# Editing a nanobody against the putative methyltransferase YdaC

The target was the putative methyltransferase YdaC from Ktedonobacteraceae.

Target sequence: MINDNLFAHPRGILGRLGGQIMARSNRPLYEWTFSLLPIRSGESVLEVGFGAGEAIHMLTHRTQADQVVGIDASTQMLRLAKRRNATALLSGRAQLHQGYAEKLPFPENTFHVAFAINSVQIWADRKAAILELWRVLRPEGILALTFQPRHIKSELDFKAISDQLVFDLTQTGFSDVNLQIKPHKAANILCALGHK

Starting nanobody, numbered sequentially along the chain: QVQLQESGGGLVQAGGSLRLSCAASGTTISPLQVGWYRQAPGKERELVASITGSGITNYADSVKGRFTISRDNAKNTVYLQMNSLKPEDTAVYYCAVNLVITRMRVEDIDYWGQGTQVTVSS

The two are predicted to dock like this:
């Protein structure tokens, strides 16, 4: 269990700058995650833990998704993401919610694609969050959980984390569960994929 | 630019009814969180009712059962039906829009209307 989360509670101007720096440093994770996801014209996409809203911004500018929806617990992150995505919010192309992964304020069978990047480690109840993600995905919808565990030093611990995510998806009822790994000098990146 | 235009205020006797309207331009309000606030003289602005894009409503305890918030997406308009009005309901009523969906606190509101006066006489 990894509890170190630099992004959980950014405060004031320092938190605002930290959020922008983190968004830029995470761009390769967003790019890689999107390369694994079939985001098609007319589809609805959910991001859990959108942070400063860079992935929301990329989706609204680079894809033909009809609706780009995000949820994050942090009111400071919502303020940053609101500023970044104001045009998409005003047009209704994007929606941003304050809330928690463990109780998503969306109907069942709503989204074609759902993803979370560097968020699973901060969920209070990972099993409940994954169950909620399963619920809000449409049949044949796809979930991607991307995580770069920068604080993990051993290959054994990295394997333990990745195995646990695959197990959690499988036990929830996702099919075709698989793990993608991208090597990285600082820490390898994993993405657990599942289909509803 | 987003503009909110309230209408429907006025003077009414206690026990009467009014319907307030908030017509929006410069944005489509159907996916947004919209609320009605009121401010009596010398008092803080308070949330009266709110509605989300999915239609979830919330009401202040002081107006539950008497006020109803609703929307007409074709007209890009939100309504507040106010029944069984009391002198305590006398206030300027404001339409408010939040671009993100949160608990509707005054400091989180992105756009305000100009307000419409409601006066309830004894």
């Amino acid at each position: 269990m990894i509890n170190d989360n630099l992004f959980a509670h950014p405060r004031g101007i320092l938190g605002r700058l930290g959020g922008q720096i983190m968004a830029r440093s995470n761009r390769p994770l967003y790019e890689w995650t999107f390369s694994l996801l079939p985001i098609r014209s007319g589809e609805s996409v959910l991001e859990v833990g959108f942070g400063a809203g860079e992935a929301i911004h990329m989706l609204t500018h680079r894809t033909q998704a009809d609706q780009v929806v995000g949820i994050d617990a942090s009111t400071q992150m919502l303020r940053l993401a609101k500023r970044r995505n104001a045009t998409a919010l005003l047009s209704g192309r994007a929606q941003l919610h304050q809330g928690y992964a463990e109780k998503l304020p969306f109907p069942e069978n709503t989204f074609h694609v759902a993803f979370a990047i560097n968020s699973v480690q901060i969920w209070a109840d990972r099993k409940a969050a994954i169950l909620e993600l399963w619920r809000v995905l449409r049949p044949e919808g796809i979930l991607a959980l991307t995580f770069q565990p920068r604080h993990i030093k051993s290959e054994l611990d990295f394997k333990a984390i990745s195995d646990q995510l695959v197990f959690d998806l499988t036990q929830t009822g996702f099919s075709d569960v698989n793990l993608q790994i991208k090597p990285h000098k600082a820490a390898n990146i994993l993405c657990a994929l599942g289909h509803k | 630019q987003v503009q909110l235009q309230e209408s429907g205020g006025g003077l009414v006797q206690a026990g009467g009814s009014l319907r307030l309207s908030c017509a929006a331009s410069g944005t489509t309000i159907s996916p947004l969180q919209v609320g009605w606030y009121r401010q009596a003289p010398g008092k803080e602005r308070e949330l009266v009712a709110s509605i989300t894009g999915s239609g979830i409503t919330n009401y202040a305890d002081s107006v539950k059962g008497r006020f109803t918030i609703s929307r007409d997406n074709a007209k890009n308009t939100v309504y507040l039906q106010m029944n069984s009005l009391k002198p305590e309901d006398t206030a300027v009523y404001y339409c408010a829009v939040n671009l993100v969906i949160t608990r509707m606190r005054v400091e989180d509101i992105d756009y305000w209307g100009q307000g419409t006066q409601v006066t309830v006489s004894s």

All structures and effects described here come from computational predictions assessed at the interface, and none was measured.

## CDR3 and CDR1 at the target's helices

The first step, D108K in the nanobody's CDR3, was predicted to be severely damaging. Asp108 had only grazed the target's Lys82, and with lysine in its place the complex could not be modelled reliably. A positive charge may have been unwelcome near the target's Lys82 and Arg79. The starting design remained the baseline.

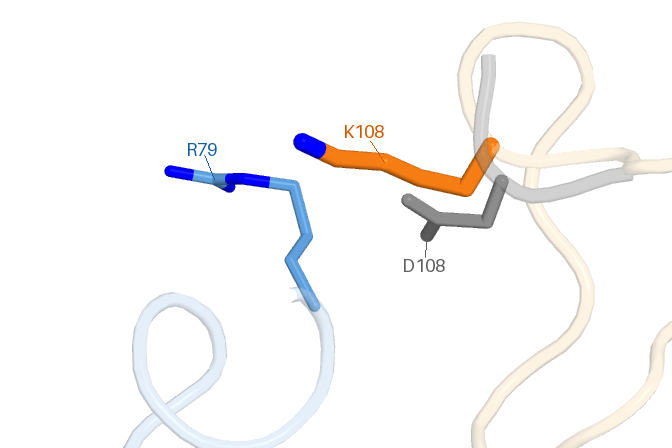
D108K near the target's Arg79, with the old side chain in gray, the new one in orange and target residues in blue. The close-ups each come from a single predicted structure, whose polar contacts are dashed; the text follows the consensus of the predictions, so the two can differ.

With P31V+L99W, computed binding went down sharply. Pro31 in CDR1 had rested against the target's Gly92, and Leu99 in CDR3 against its Lys82, Leu89 and Leu90. The variant had no dependable binding position and was dropped. Tryptophan may have been too bulky for that helical surface, but the two edits could not be judged separately.

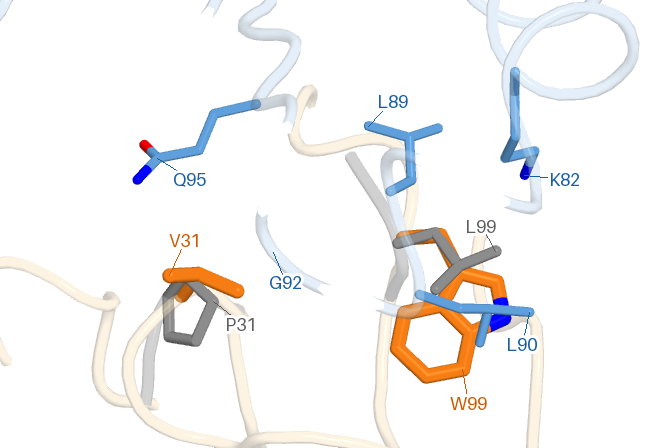
P31V+L99W laid onto the earlier pose, with the target's Lys82, Leu89, Leu90, Gly92 and Gln95.

## CDR2 and the target's strands and loop

S54F was predicted to strengthen binding greatly. Ser54 in CDR2 had made no lasting contact, whereas phenylalanine lay against the target's Val69, His97, Phe106, Pro107 and Thr110. Its ring probably covered a largely nonpolar patch that serine was too small and polar to use. The binder's Thr102 also gained contact with the target's Leu78, while its Asp110 lost packing against the target's Lys82. This became the baseline.

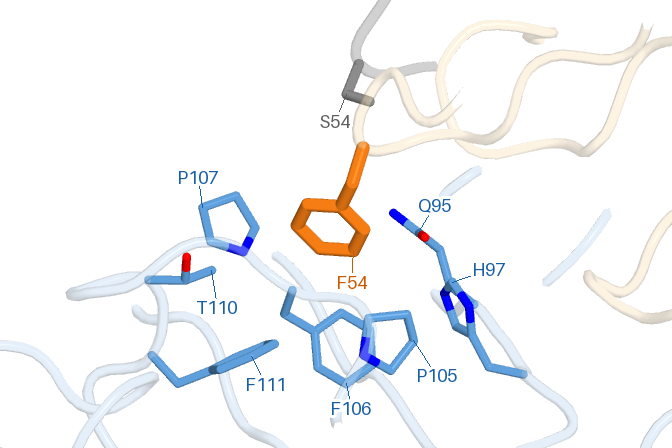
S54F among target residues including His97, Phe106, Pro107 and Thr110.

F54M+T102R underperformed that baseline by a wide margin in silico. Methionine kept the target's Phe106 and Pro107 but lost Val69, His97 and Thr110. In CDR3, Arg102 exchanged threonine's contact with the target's Leu78 for packing and a hydrogen bond with Gln98. Either the reduced coverage or the exchange could have been responsible, and neither edit was kept.

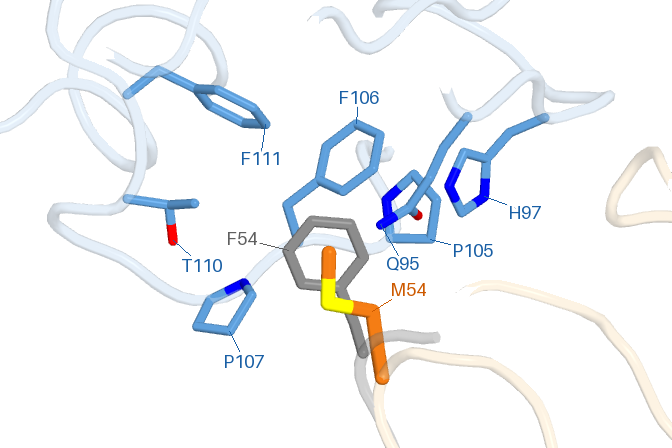
F54M beside the target's His97, Phe106, Pro107 and Thr110.

The predicted effect of F54H+Y111L was strongly negative. Phe54 had covered the patch around the target's Phe106, and Tyr111 in CDR3 had leaned on the target's Leu90. No trustworthy complex emerged for the variant, which was discarded. Histidine is smaller and more polar than phenylalanine, and leucine lacks tyrosine's flat ring, so either could have mattered.

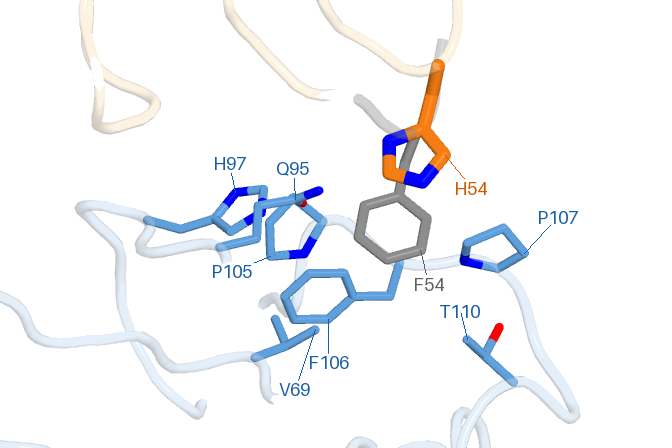
F54H with target residues including Val69, His97, Phe106 and Pro107.

## The CDR1 and CDR3 loops

T28V, in CDR1, was predicted to be tolerated, with essentially no change. Valine preserved the backbone-to-backbone hydrogen bond with the target's Leu90, as expected for a bond that does not use the side chain. It also touched the target's Ser91, but this brought no clear benefit, so the baseline kept Thr28.

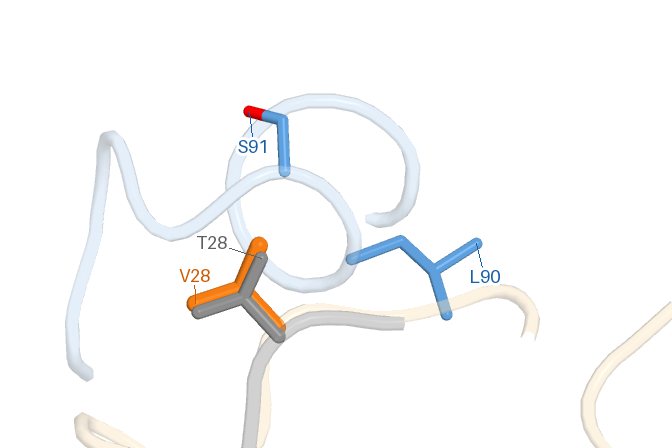
T28V next to the target's Leu90 and Ser91.

Computed binding fell steeply with D108E. Glutamate lost aspartate's faint contact with the target's Lys82, and the binder's Thr102 came away from the target's Leu78. The negative charge was retained, so charge alone could not explain this position's sensitivity. Aspartate may have helped shape CDR3, and it stayed.

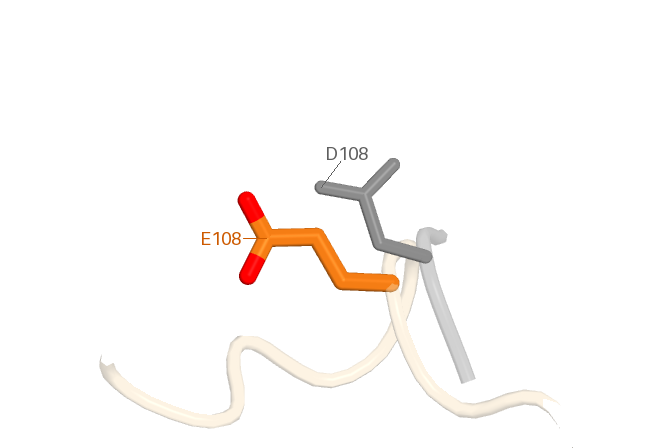
D108E, with no target residue near enough to be drawn.

D108P also underperformed badly in silico and was set aside. Proline did not engage the target, and the binder's Thr102 and Tyr111 lost their contacts with the target's Leu78 and Leu90, respectively. A new salt bridge from the binder's Glu107 to the target's Arg79 did not compensate. A structural role for Asp108 would fit all three replacements.

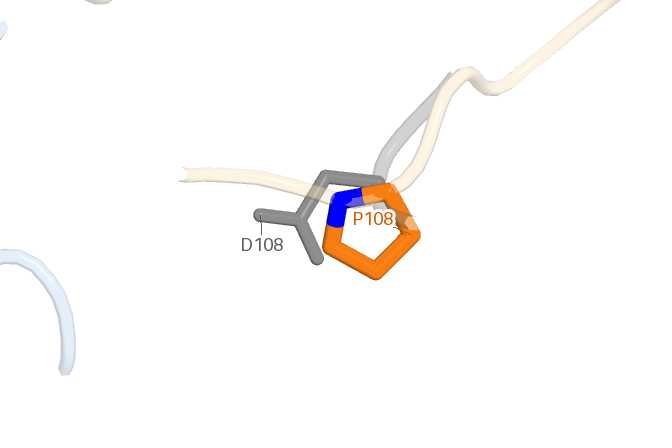
D108P, with the target too distant for any of its residues to be shown.

R103P, in CDR3, was predicted to weaken binding. Arg103 had no consistent partner on the target, and proline only brushed the target's Gln98. Next door, the binder's Thr102 lost the target's Leu78, perhaps because proline constrained the loop backbone. Arg103 was retained.

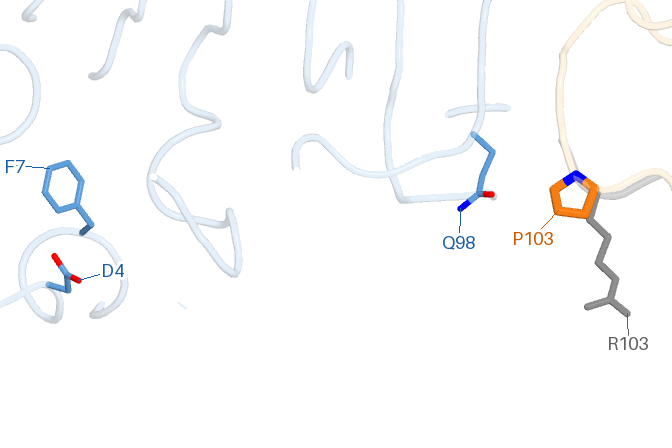
R103P near the target's Asp4, Phe7 and Gln98.

For L99E, the predicted effect was large and negative. Leu99 had nestled against the target's Lys82, Leu89 and Leu90, and the glutamate variant could not be placed with confidence. Although glutamate might have paired with the lysine, burying a charge against two leucines was probably too costly. The baseline was unchanged.

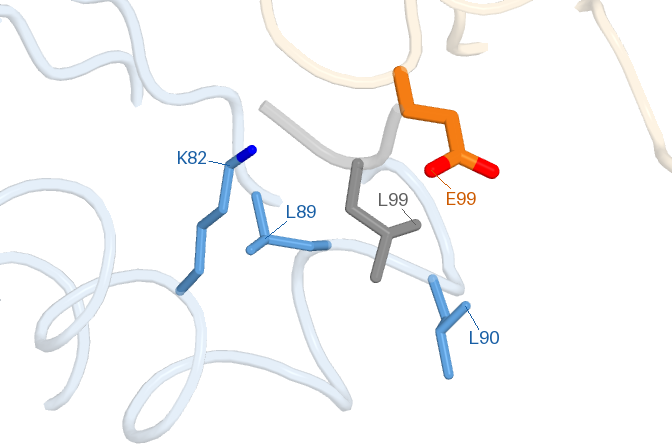
L99E facing the target's Lys82, Leu89 and Leu90.

T102G was predicted to be highly damaging and was not adopted. Glycine gave up threonine's contact with the target's Leu78 and only skimmed Gln98, while the binder's Ile101 picked up the target's Gln95. Removing the side chain probably cost packing, and may also have loosened the stretch of CDR3 that pairs with the target's strand.

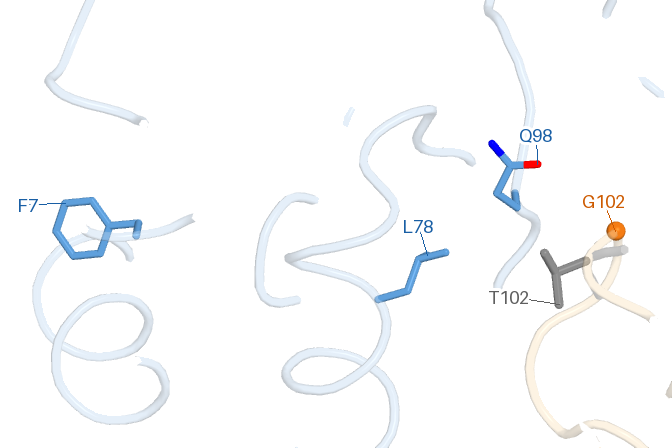
T102G with the target's Phe7, Leu78 and Gln98.

## Around the target's Leu90 and Gly92

T28V+S30G outperformed the baseline in silico. As before, Val28 kept the backbone bond to the target's Leu90 and added contact with Ser91. Neither serine nor glycine at binder position 30 engaged the target. Since T28V alone had been neutral, S30G appeared to matter, by itself or together with valine. The contacts did not show why, though glycine may have let CDR1 bend more comfortably. Both edits were carried forward.

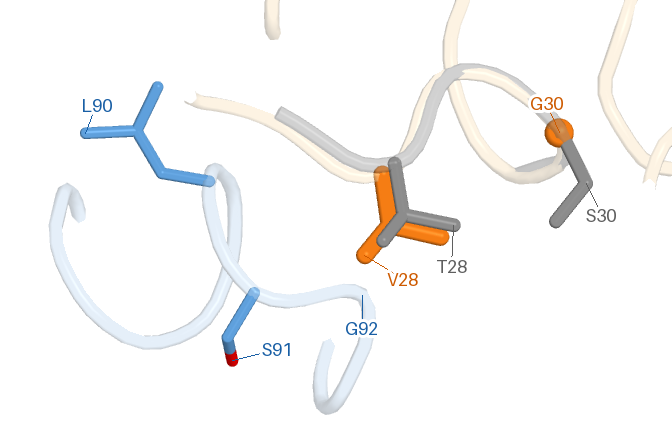
T28V+S30G alongside the target's Leu90, Ser91 and Gly92.

Computed binding went up with P31T. Threonine touched the target's Gly92 and Gln95, just as proline did in the baseline, so the visible differences lay elsewhere. The binder's Val28 now reached the target's Gly92, and its Arg105 no longer sat close to the target's like-charged Arg79. Replacing the rigid proline may have let the binder settle better. This variant became the baseline.

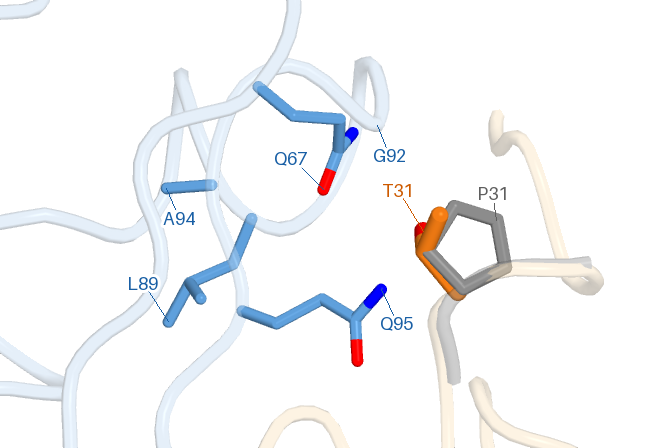
P31T with the target's Gln67, Leu89, Gly92, Ala94 and Gln95.

L32N, also in CDR1, was predicted to be damaging. Both leucine and asparagine made only glancing contact with the target's Leu89. However, the binder's Thr27 lost packing against the target's Leu90, and its Leu99 lost the target's Lys82. The nonpolar Leu32 may have supported these loops from within, and it was kept.

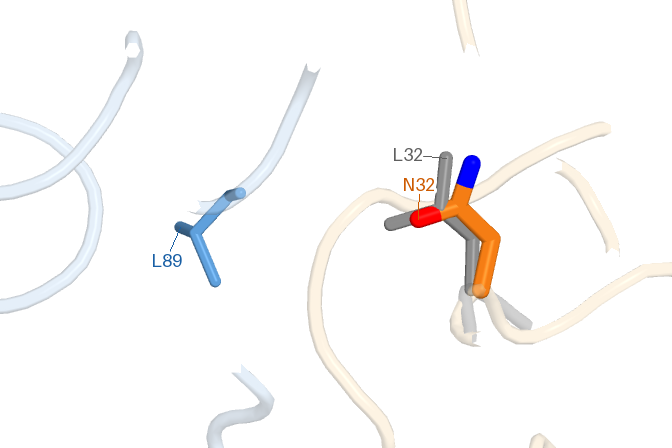
L32N beside the target's Leu89.

Y111I was predicted to weaken binding. Tyrosine had lain against the target's Leu90, whereas isoleucine found no stable contact. Being nonpolar was apparently not enough, probably because the shorter side chain lacked the ring's reach. Tyr111 stayed.

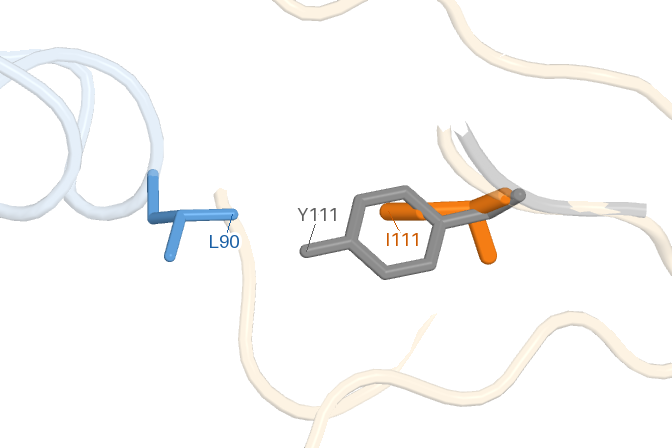
Y111I near the target's Leu90.

The predicted effect of T31L was negative. Leucine held on to the target's Gly92 but lost Gln95, and the binder's Val28 lost the target's Ser91 and Gly92. The larger side chain may have nudged CDR1 away from the surface, so the baseline kept threonine.

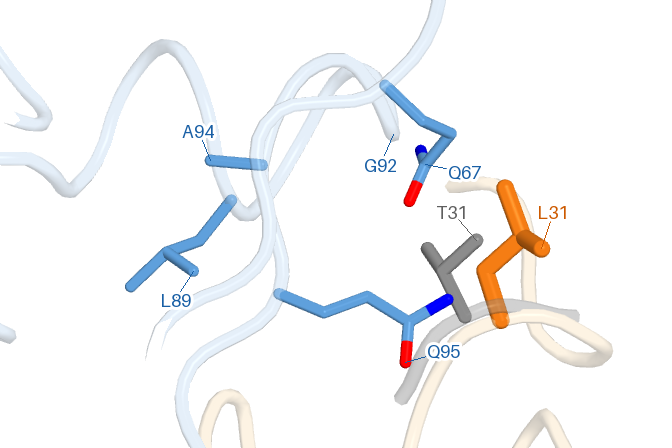
T31L among target residues including Leu89, Gly92 and Gln95.

## The target's loop around Phe106

I56F, in CDR2, left computed binding about level. Isoleucine had touched the target's Pro105, and phenylalanine extended this to Phe106 and Pro107. Meanwhile the binder's Thr27 lost packing against the target's Leu90, which may have offset the wider contact. The edit was not carried forward.

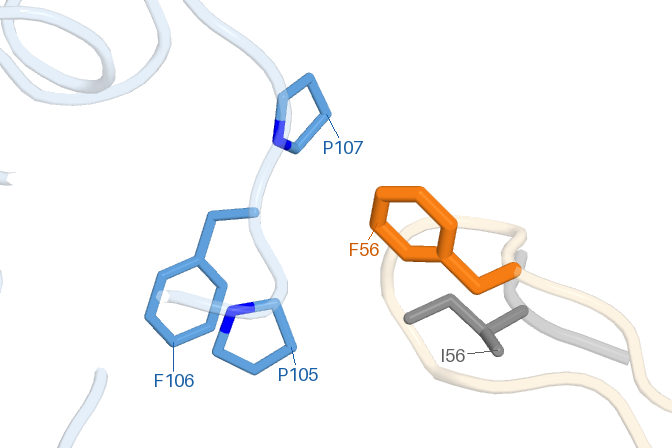
I56F against the target's Pro105, Phe106 and Pro107.

T31S+F54T underperformed in silico and was rejected. Ser31 exchanged threonine's packing against the target's Gly92 and Gln95 for a backbone hydrogen bond to Gln95. Thr54 kept only the target's Phe106, where the baseline's phenylalanine had also covered Val69, Gln95, His97, Pro107, Thr110 and Phe111. The binder's Val28 lost the target's Gly92, while its Ile101 and Asp110 gained packing against the target's Gln95 and Lys82, respectively. Losing the ring was a plausible cause, but neither edit was tried alone.

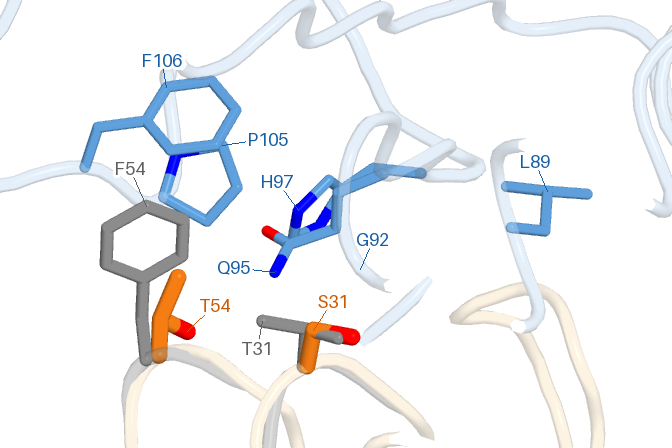
T31S+F54T, with the old binder laid onto the new pose, near the target's Gly92, Gln95, His97 and Phe106.

## The design and its interface

The best design overall carried T28V+S30G+P31T+S54F. It far outperformed the starting nanobody in silico, and its interface was predicted with confidence.

Final sequence: QVQLQESGGGLVQAGGSLRLSCAASGTVIGTLQVGWYRQAPGKERELVASITGFGITNYADSVKGRFTISRDNAKNTVYLQMNSLKPEDTAVYYCAVNLVITRMRVEDIDYWGQGTQVTVSS

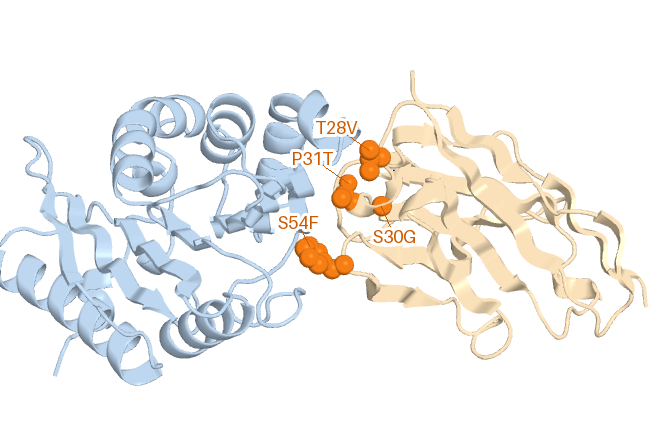
The final complex, with the target in pale blue, the binder in pale orange and side chains that differ from the start as orange spheres.

The predictions favored a large nonpolar ring at binder position 54, covering the target's patch around Val69, His97, Phe106 and Pro107. Phenylalanine there gave the largest predicted gain, and variants with methionine, histidine or threonine fared worse, though each carried a second edit. An extra ring at binder position 56 added no clear benefit.

On the target's helices, they favored leucine at binder position 99 against Leu89 and Leu90, tyrosine at 111 against Leu90, and threonine at 102 against Leu78. The binder's Val100 also met the target's Leu78, Lys82 and Leu96, its Ile101 formed backbone hydrogen bonds with the target's Leu96 and Gln98, and its Asp110 made a salt bridge with the target's Lys82. Those three positions were never varied, so their preferences remained untested.

In CDR1, the binder's Thr27 and Val28 hydrogen-bonded to the backbone of the target's Leu90. The predictions favored Val28 together with Gly30, and a compact threonine at 31 against the target's Gly92 and Gln95.

They argued against a negative charge at binder position 99, glycine at 102, isoleucine at 111 and leucine at 31. They also favored leaving the binder's Leu32, Arg103 and Asp108 alone: these made little or no contact with the target, yet every replacement tried lowered computed binding.